# Tuning an antibody Fv against an ArsR-type helix-turn-helix protein

The starting design is an antibody Fv, made of heavy-chain (HC) and light-chain (LC) variable domains, that sits against a bacterial HTH ArsR-type domain-containing protein. Every structure and binding outcome here is computed, and none comes from an experiment.

Target sequence: MSDKIFEALASSPRRQILAYLSEQELPAGDIAARFAMSAPSISRHLSVLENAGLITGERRGQYVVYRLNPDNLVNTLSQFAMTVCPVAGPLKRESKAAKKAKGV

Starting design: VH: QVQLVQSGAEVKKPGASVKVSCKASGYTSTDSVIHWVRQAPGQGLEWMGYINMYDGETSYHQNFKDRVTMTRDTSISTAYMELSRLRSDDTAVYYCARRIYNDLNGNDEAIWGQGTTVTVSS VL: DIVMSQSPSSLSASVGDRVTITCKSSQSDSPDPDDEIYVAWYQQKPGKSPKLLIYWTDTLASGVPDRFSGSGSGTDFTLTISSLQPEDFATYYCQQQDGPWTFGQGTKLEIK

Co-folded model of the target and the binder:
């Protein structure tokens, strides 16, 4: 799960897509229009982001509208920061399950 | 439906500048990449660069980077290409173009302006 | 920069002939290394804007007769006209459109 989020973030176009969607949801065609790349290339980026759980596509009539899902990103980045931050150092030796139990 | 309408033909002398406009009309997102392509008489299509209408970012072909400036006015959905220090070999038809991706059928069409003839003569 | 090398530069053929035009890309220049290159093909008649025939390498654009077809993968791409018609005399261009648009040099097709 977290590996897919980091892989998704390792691309400048994908980070830019997330930035666009942080302002409003957009149809796939409007996202594609903002890039100088082919539609299949944009569709692959959207698929990578959706497979990582960072965005959600919803069919609305003849369009697919995408929206940001910030919770997965925030949770993953927060857990990573807790793992590598000096203040969080002792806690990162705990299992992921123990961390999740504390957050519930 | 989207159309790209360009400004009219121009006649210039060497050393002058020309500014060609490209207005998008019809309903669609105005936040698109607009490409500029020229064609000298009897020659092929030559990509000059693009401007991103959303954020104003530009990318210029190396052959033009020192002489071309692309700008936009989002309030009137218009892109501009200005070429300075004109030479006789800049005589060409200048086109603007963009892509339209249709989500329903997956079509990835290209829409071209009608072209603007720029003649540079001494 | 990607270079699109198109051949032949010109050719003559008769109505009804099968014609093949090739285009070779120098390399992929995608921000995602897993992306494939897609090629478009344009037809241009004198005094007119380019007309899209094929996009995504093998997909026929709306309103284009099915005698036109595209194929290819990797760096090698082909436009085929299966049976030439009188209206097919024109110049043909391949184009790579991921990132900077890059056009081939053109193929002038003359009909005998």
């Amino acid at each position: 799960m977290s590996d897919k989020i980091f892989e998704a973030l390792a691309s400048s176009p994908r980070r830019q897509i997330l930035a666009y969607l942080s302002e409003q949801e957009l149809p796939a065609g409007d996202i594609a229009a903002r890039f100088a790349m082919s539609a299949p290339s944009i569709s692959r980026h959207l698929s990578v982001l959706e497979n990582a759980g960072l965005i959600t596509g919803e069919r609305r009539g003849q369009y697919v509208v995408y929206r940001l899902n910030p919770d997965n990103l925030v949770n993953t980045l927060s857990q990573f920061a807790m793992t590598v931050c000096p203040v969080a150092g002792p806690l990162k030796r705990e299992s992921k399950a123990a961390k999740k139990a504390k957050g519930v | 439906q989207v159309q790209l309408v360009q400004s009219g033909a121009e006649v210039k002398k060497p050393g002058a500048s020309v500014k060609v406009s490209c207005k998008a009309s019809g309903y669609t997102s105005t936040d698109s990449v607009i490409h500029w392509v020229r064609q000298a008489p009897g020659q092929g299509l030559e990509w000059m660069g693009y401007i991103n209408m959303y954020d104003g970012e530009t990318s210029y072909h190396q052959n033009f980077k020192d002489r071309v400036t692309m700008t936009r006015d989002t309030s009137i959905s218009t892109a501009y290409m200005e070429l300075s220090r004109l030479r006789s070999d800049d005589t060409a038809v200048y086109y603007c173009a963009r892509r339209i991706y249709n989500d329903l059928n997956g079509n990835d069409e290209a829409i071209w302006g009608q072209g603007t003839t720029v003649t540079v003569s001494s | 920069d990607i270079v699109m090398s198109q051949s032949p530069s010109s050719l003559s053929a008769s109505v009804g002939d099968r014609v093949t035009i090739t285009c070779k890309s120098s390399q992929s220049d995608s921000p995602d290394p897993d992306d494939e290159i897609y090629v478009a093909w344009y037809q241009q008649k004198p005094g007119k804007s380019p007309k899209l025939l094929i996009y995504w390498t093998d997909t026929l654009a709306s309103g284009v007769p099915d005698r036109f077809s595209g194929s290819g993968s990797g760096t090698d791409f082909t436009l085929t006209i299966s049976s030439l018609q009188p209206e097919d005399f024109a110049t043909y261009y391949c184009q790579q459109q991921d990132g900077p648009w890059t056009f081939g040099q053109g193929t002038k097709l003359e009909i005998k």

Numbering is sequential along each chain and follows no antibody scheme. Binder residues carry the prefix HC or LC, and all others belong to the target.

The first two HC loops gather around target residues Ala33 to Ala36. HC Asp31 forms a salt bridge with Arg34, HC Val33 makes a backbone hydrogen bond with Ala33, and HC Tyr54 lies against Tyr20 and Arg34. CDR-H3 reaches across Ala28, Gly29, Ala32 and Ala39. LC Tyr38 and LC Trp56 meet Pro40, LC Asp98 hydrogen-bonds to Ser38 and Ser41, and LC Asp34 pairs with Arg44.

Each round makes one change to the parent sequence, meaning the best design so far.

## Round 1: LC Pro31Glu

Problem: Is the LC Pro31Glu variant a stronger or a weaker candidate for binding?

Solution: Neither; it is predicted to be about equivalent. This CDR-L1 proline has no consistent contact with the target. The glutamate variant cannot be placed reliably, so contacts do not explain the tie. The parent sequence stays as it is.

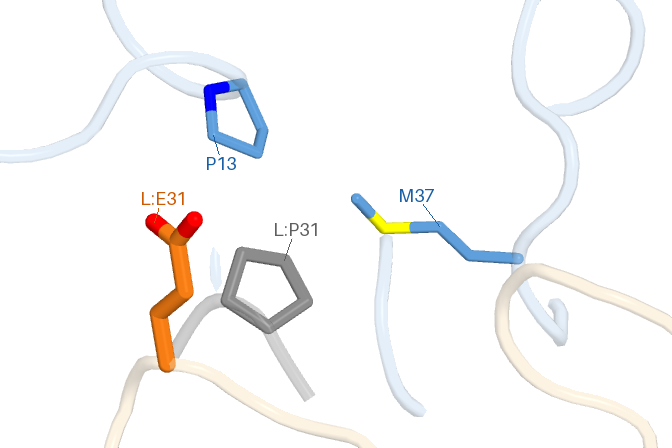
LC Pro31Glu, with the old side chain in gray, the new one in orange, and target Pro13 and Met37 in blue. In every panel, a dashed line is a polar contact in that particular model; the discussion ignores those that don't recur across predictions.

## Round 2: LC Asp35Val

Problem: Does LC Asp35Val push predicted affinity up or down?

Solution: Up. The CDR-L1 aspartate only grazes Arg44, whereas valine rests against Ser41 and His45 on a target helix. Elsewhere, LC Asp32 gains a hydrogen bond to His45, HC Tyr54 gains one to Arg34, and HC Asp108 meets Ser38. A compact nonpolar group probably fits this helix face better than a poorly engaged charge. The change is carried forward.

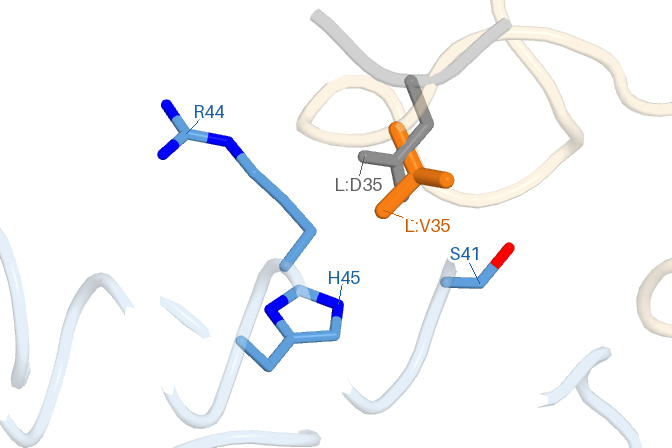
LC Asp35Val beside target Ser41, Arg44 and His45.

## Round 3: HC Tyr54Asp

Problem: What is the expected effect of HC Tyr54Asp on binding?

Solution: It is expected to diminish binding greatly. The CDR-H2 tyrosine covers Tyr20 and Arg34 and hydrogen-bonds to the latter, while the aspartate variant yields no dependable arrangement. An acid near arginine may look attractive, but it likely cannot replace the ring's reach and broad surface. Tyrosine stays.

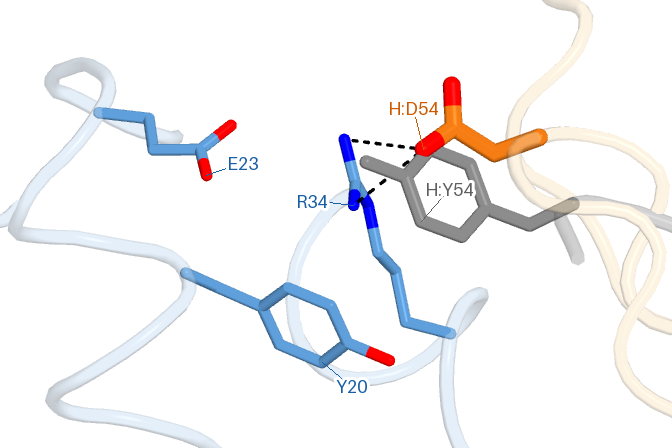
HC Tyr54Asp with target Tyr20, Glu23 and Arg34.

## Round 4: LC Asp32Trp

Problem: Does LC Asp32Trp compromise binding relative to the parent sequence, or improve it?

Solution: It is predicted to compromise binding severely. This CDR-L1 aspartate hydrogen-bonds to His45, and with tryptophan the complex is too uncertain to read. Replacing a small hydrogen-bond acceptor with a large ring may both remove that link and crowd the loop. The change is dropped.

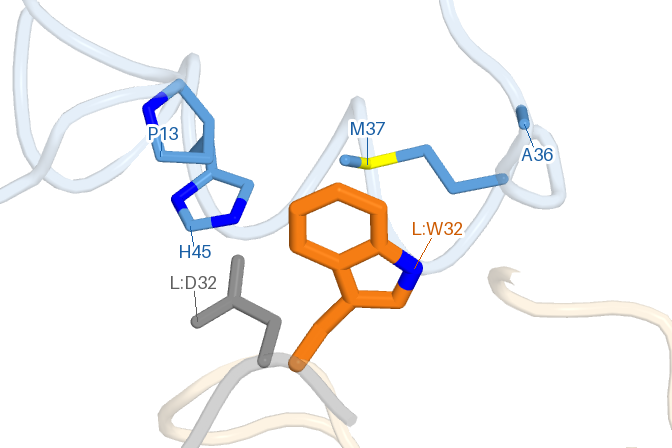
LC Asp32Trp near target Pro13, Ala36, Met37 and His45.

## Round 5: LC Gly99Leu

Problem: How does predicted affinity respond to LC Gly99Leu?

Solution: It falls sharply. The CDR-L3 glycine makes a backbone-to-backbone hydrogen bond with Ala36, and the leucine variant has no trustworthy placement. Glycine permits close approaches and unusual backbone angles, either of which may be needed here. The parent sequence keeps it.

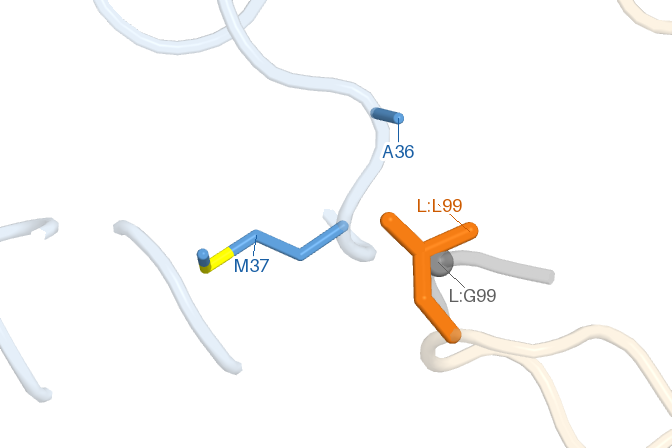
LC Gly99Leu next to target Ala36 and Met37.

## Round 6: HC Ser32Leu

Problem: Would HC Ser32Leu make a stronger or a weaker candidate?

Solution: A far weaker one, by prediction. The CDR-H1 serine only brushes Ala33, and no clear binding geometry emerges with leucine. So faint a contact does not explain the loss, though the loop may lack room for a larger side chain. Serine remains.

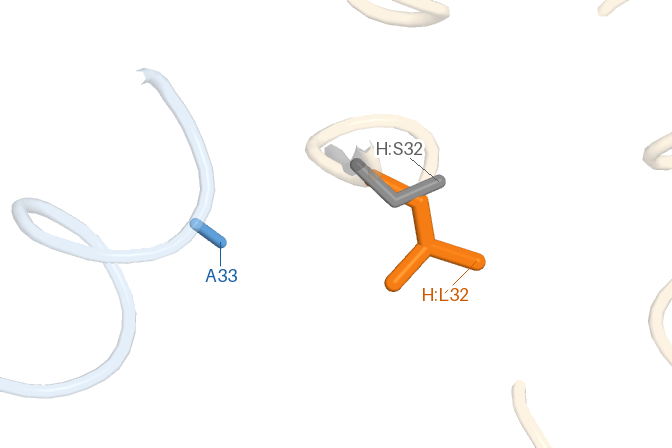
HC Ser32Leu alongside target Ala33.

## Round 7: HC Tyr54Gln

Problem: Does HC Tyr54Gln move modelled affinity up or down?

Solution: Down. Glutamine still reaches Tyr20 but gives up both the packing and the hydrogen bond with Arg34. Together with the aspartate result, this suggests that the aromatic ring is useful because it spans both target side chains. The parent sequence is unchanged.

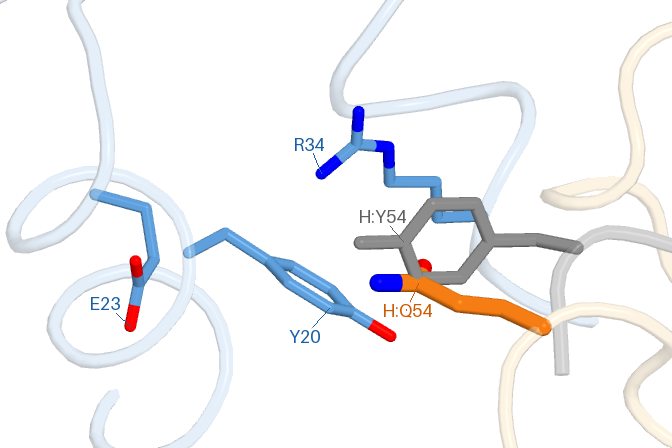
HC Tyr54Gln with target Tyr20, Glu23 and Arg34.

## Round 8: LC Val35Ser

Problem: What should we expect LC Val35Ser to do to binding?

Solution: It is expected to diminish binding. Serine hydrogen-bonds to His45 in place of valine's packing against Ser41 and His45. HC Val33 gains contact with Arg34, but HC Tyr54 loses its bond to that arginine and HC Asp108 leaves Ser38. Valine outranks both polar residues tried here, which points to a preference for nonpolar contact, and it is retained.

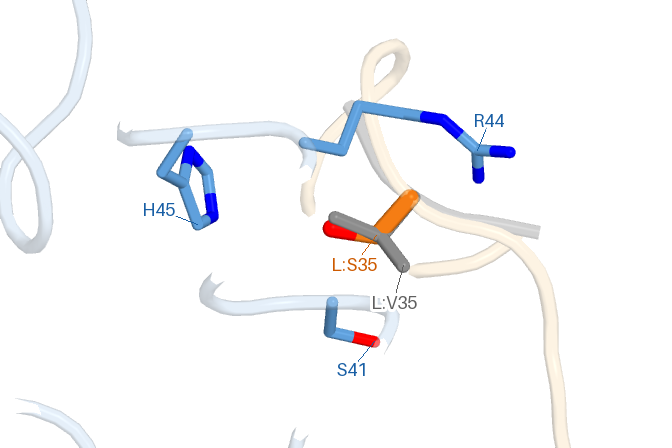
LC Val35Ser beside target Ser41, Arg44 and His45.

## Round 9: HC Asp103Glu

Problem: Does HC Asp103Glu compromise binding relative to the parent sequence, or improve it?

Solution: It is a predicted improvement. The CDR-H3 aspartate hydrogen-bonds to the Gly29 backbone and touches Tyr63. Glutamate keeps both interactions and adds packing against Ala28 and Gly29, plausibly because its extra methylene extends its reach.

HC Arg99 also meets Ser38, while HC Tyr54 loses its bond to Arg34, HC Tyr101 leaves Ala32 and HC Asp108 leaves Ser38. Glutamate joins the parent sequence.

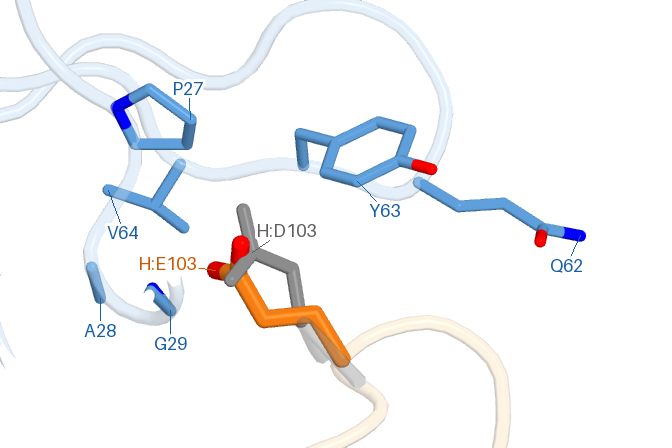
HC Asp103Glu among target Ala28, Gly29, Tyr63 and their neighbors.

## Round 10: LC Asp98Met

Problem: What happens to predicted affinity with LC Asp98Met?

Solution: It falls steeply. This CDR-L3 aspartate lies against Met37 and hydrogen-bonds to the Ser38 backbone and the side chains of Ser38 and Ser41. The methionine variant cannot be positioned with confidence. A thioether is a poor acceptor compared with a carboxylate, so the polar network probably fails. Aspartate stays.

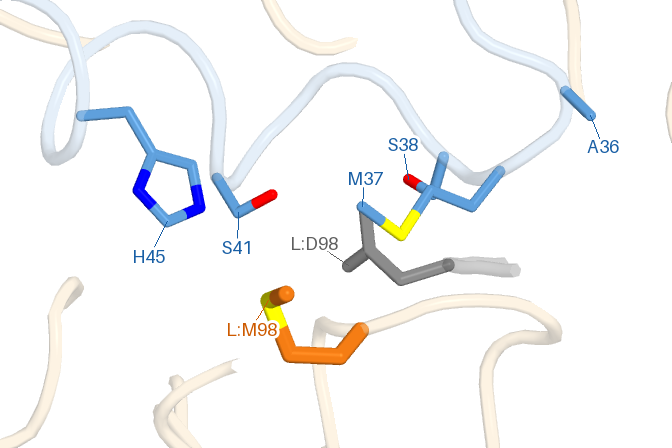
LC Asp98Met with target Ala36, Met37, Ser38, Ser41 and His45.

## Round 11: HC Asp108Asn

Problem: Is the HC Asp108Asn variant a stronger or a weaker candidate?

Solution: Much weaker, according to the prediction. Both residues make only glancing contact with Ala39, and the variant loses the contact between HC Arg99 and Ser38. That hardly accounts for so large a drop; perhaps the negative charge helps hold CDR-H3 in shape. The change is set aside.

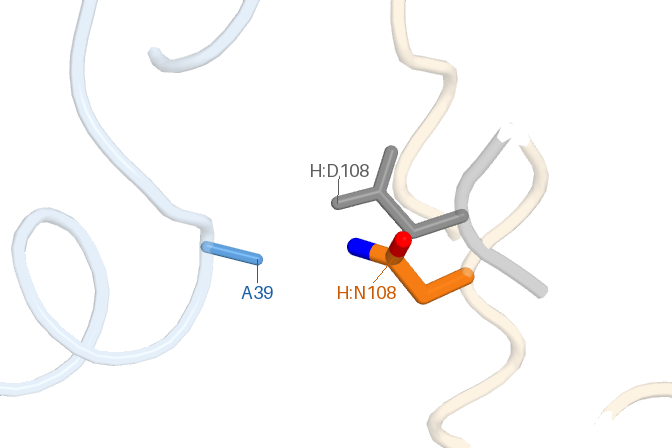
HC Asp108Asn near target Ala39.

## Round 12: HC Asp31Arg

Problem: Does HC Asp31Arg send computed affinity up or down?

Solution: Neither direction, it seems. The CDR-H1 aspartate packs and forms a salt bridge with Arg34, whereas arginine merely skims Ala33. HC Val33 loses its backbone bond to Ala33, but HC Tyr54 regains its bond to Arg34, which may compensate. The salt bridge appears dispensable in this variant, although a tie leaves the parent sequence unchanged.

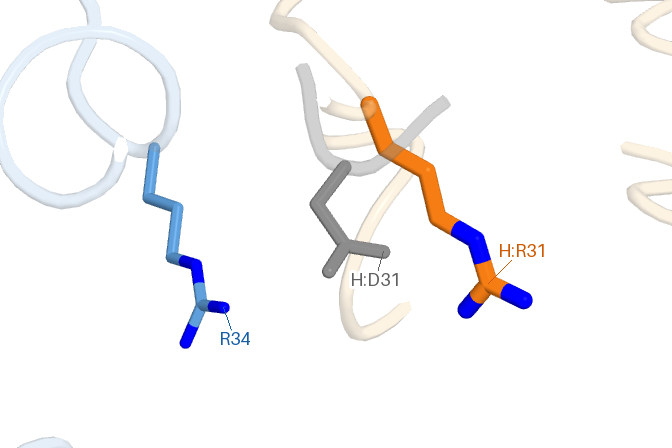
HC Asp31Arg with target Arg34.

## Round 13: HC Glu103Met

Problem: What effect on binding is expected from HC Glu103Met?

Solution: It is expected to diminish binding. Methionine touches Pro27 and Tyr63 but lacks glutamate's packing against Ala28 and Gly29 and its bond to the Gly29 backbone. HC Arg99 also leaves Ser38, and HC Leu104 leaves Tyr63. Length without a polar tip seems insufficient, and glutamate stays.

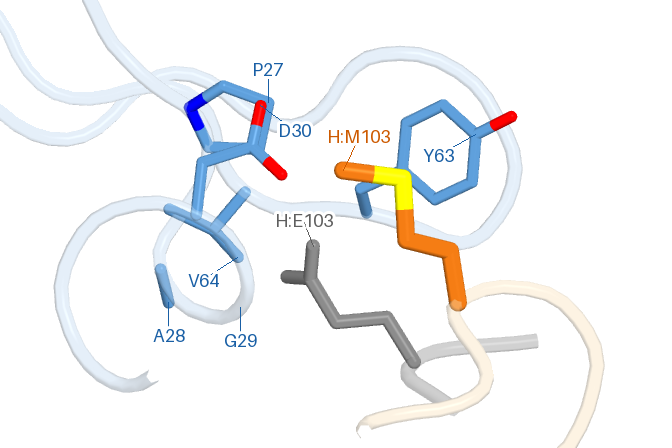
HC Glu103Met among target Pro27, Ala28, Gly29, Tyr63 and their neighbors.

## Round 14: LC Asp32His

Problem: Does LC Asp32His compromise binding relative to the parent sequence, or improve it?

Solution: It compromises predicted binding. Histidine trades the hydrogen bond to His45 for contact with Met37, and LC Val35 gains contact with Arg44. Both rings tried here fare worse than aspartate, suggesting that a small acidic group suits the site better than added surface. Aspartate is kept.

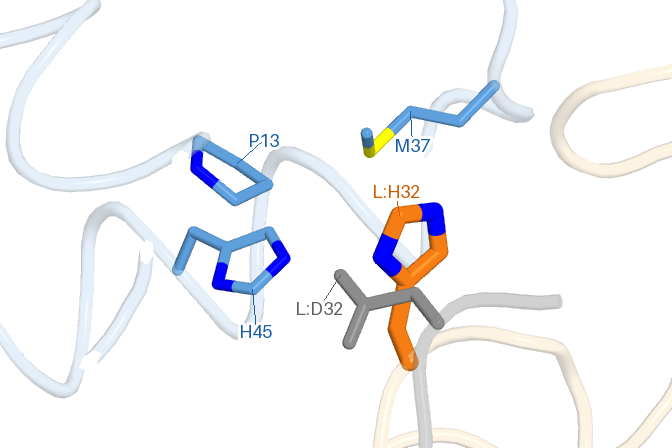
LC Asp32His near target Pro13, Met37 and His45.

## Round 15: HC Glu103Trp

Problem: How does predicted affinity respond to HC Glu103Trp?

Solution: It falls. Tryptophan touches Ala28, Gly29 and Tyr63 as glutamate does, but makes no bond to the Gly29 backbone. HC Tyr54 regains its bond to Arg34, while HC Val33 loses its backbone bond to Ala33 and HC Arg99 leaves Ser38. As with methionine, packing apparently cannot substitute for a good hydrogen-bond acceptor. Glutamate remains.

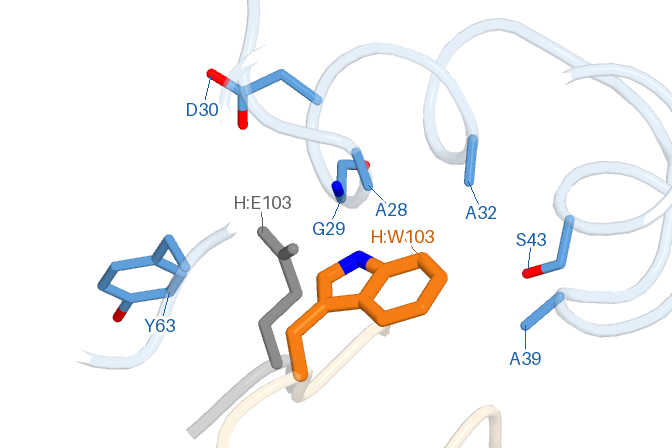
HC Glu103Trp among target Ala28, Gly29, Tyr63 and nearby residues.

## Round 16: LC Trp56Lys

Problem: Would LC Trp56Lys make a stronger or a weaker candidate?

Solution: A stronger one, by prediction. The CDR-L2 tryptophan rests on Ala39 and Pro40, while lysine scarcely reaches Pro40. Elsewhere, HC Ser32 settles against Ala33, HC His35 against Ala36 and HC Tyr101 against Ala32. HC Val33 leaves Ala36, and HC Glu103 loses its Gly29 bond and Tyr63 contact.

Lysine's own contacts do not explain the gain, but removing the bulky ring may let the HC loops sit more favorably. The change is carried forward.

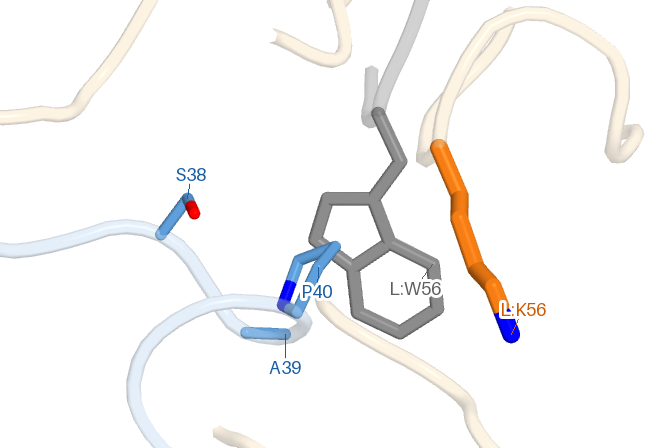
LC Trp56Lys beside target Ser38, Ala39 and Pro40.

## Round 17: HC Asp31Tyr

Problem: Does HC Asp31Tyr push predicted affinity up or down?

Solution: Down, by a wide margin. Tyrosine lies against Arg34 in place of the salt bridge, and HC Glu103 loses contact with Tyr66. Since arginine is tolerated here in an earlier parent sequence, the missing salt bridge is unlikely to be the whole cause. A rigid ring may simply fit this position poorly. Aspartate stays.

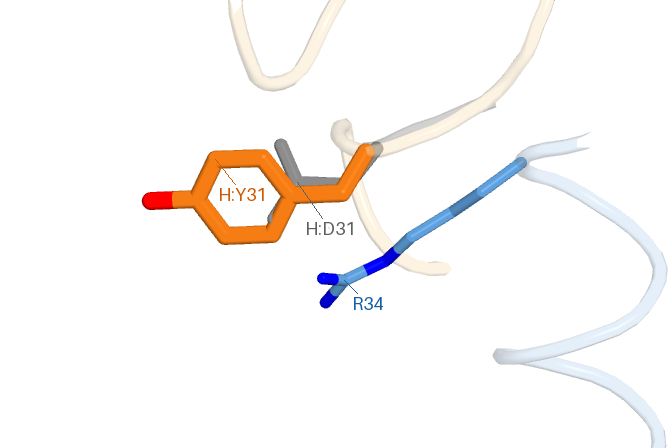
HC Asp31Tyr with target Arg34.

## The resulting design

The best design is LC Asp35Val/HC Asp103Glu/LC Trp56Lys. Its predicted binding ranks far above that of the start, and its interface is modelled with moderate confidence.

Final design: VH: QVQLVQSGAEVKKPGASVKVSCKASGYTSTDSVIHWVRQAPGQGLEWMGYINMYDGETSYHQNFKDRVTMTRDTSISTAYMELSRLRSDDTAVYYCARRIYNELNGNDEAIWGQGTTVTVSS VL: DIVMSQSPSSLSASVGDRVTITCKSSQSDSPDPDVEIYVAWYQQKPGKSPKLLIYKTDTLASGVPDRFSGSGSGTDFTLTISSLQPEDFATYYCQQQDGPWTFGQGTKLEIK

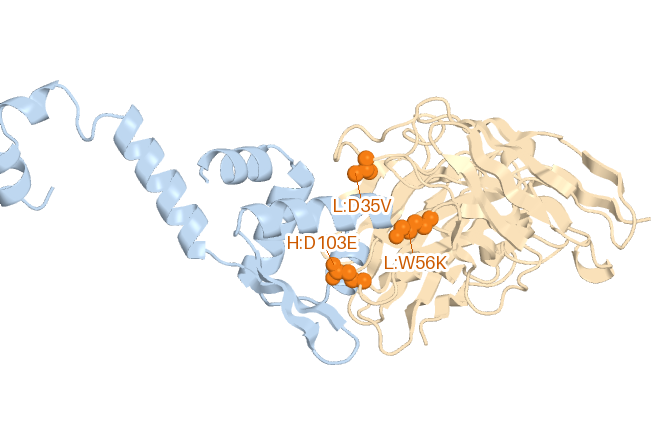
The whole final complex, with the target in pale blue, the binder in pale orange and the side chains that differ from the start as orange spheres.

## What this target wants from a binder

Around target Ala33 to Ala36, the predictions favor backbone hydrogen bonding supported by aromatic packing. HC Val33 and HC Asn52 bond to the target backbone, HC Tyr50 and HC His35 meet Ala36, and the ring of HC Tyr54 spans Tyr20 and Arg34 while its hydroxyl can reach Glu23.

Along Ser38 to His45, they favor a carboxylate at LC 98 for the serines and a compact nonpolar residue at LC 35. Lysine is preferred to tryptophan at LC 56, despite making less contact.

They also favor aspartate at LC 32 and the longer glutamate at HC 103. These acids bond to Ser11 and Tyr66, respectively, in the final model, so their chemistry may matter more than any single partner. Next to the glutamate, HC Leu104 covers Arg59 and Gln62 to Val64.

The predictions disfavor leucine in place of the small HC Ser32 or LC Gly99, tyrosine at HC 31, and rings at LC 32 or HC 103. They also penalize removing the ring at HC 54 or the charge at LC 98, HC 103 or HC 108. HC Ser32 and HC Asp108 have little contact with the target, yet changing either is predicted to be costly, so a sparse contact is no guarantee that a position is free to vary.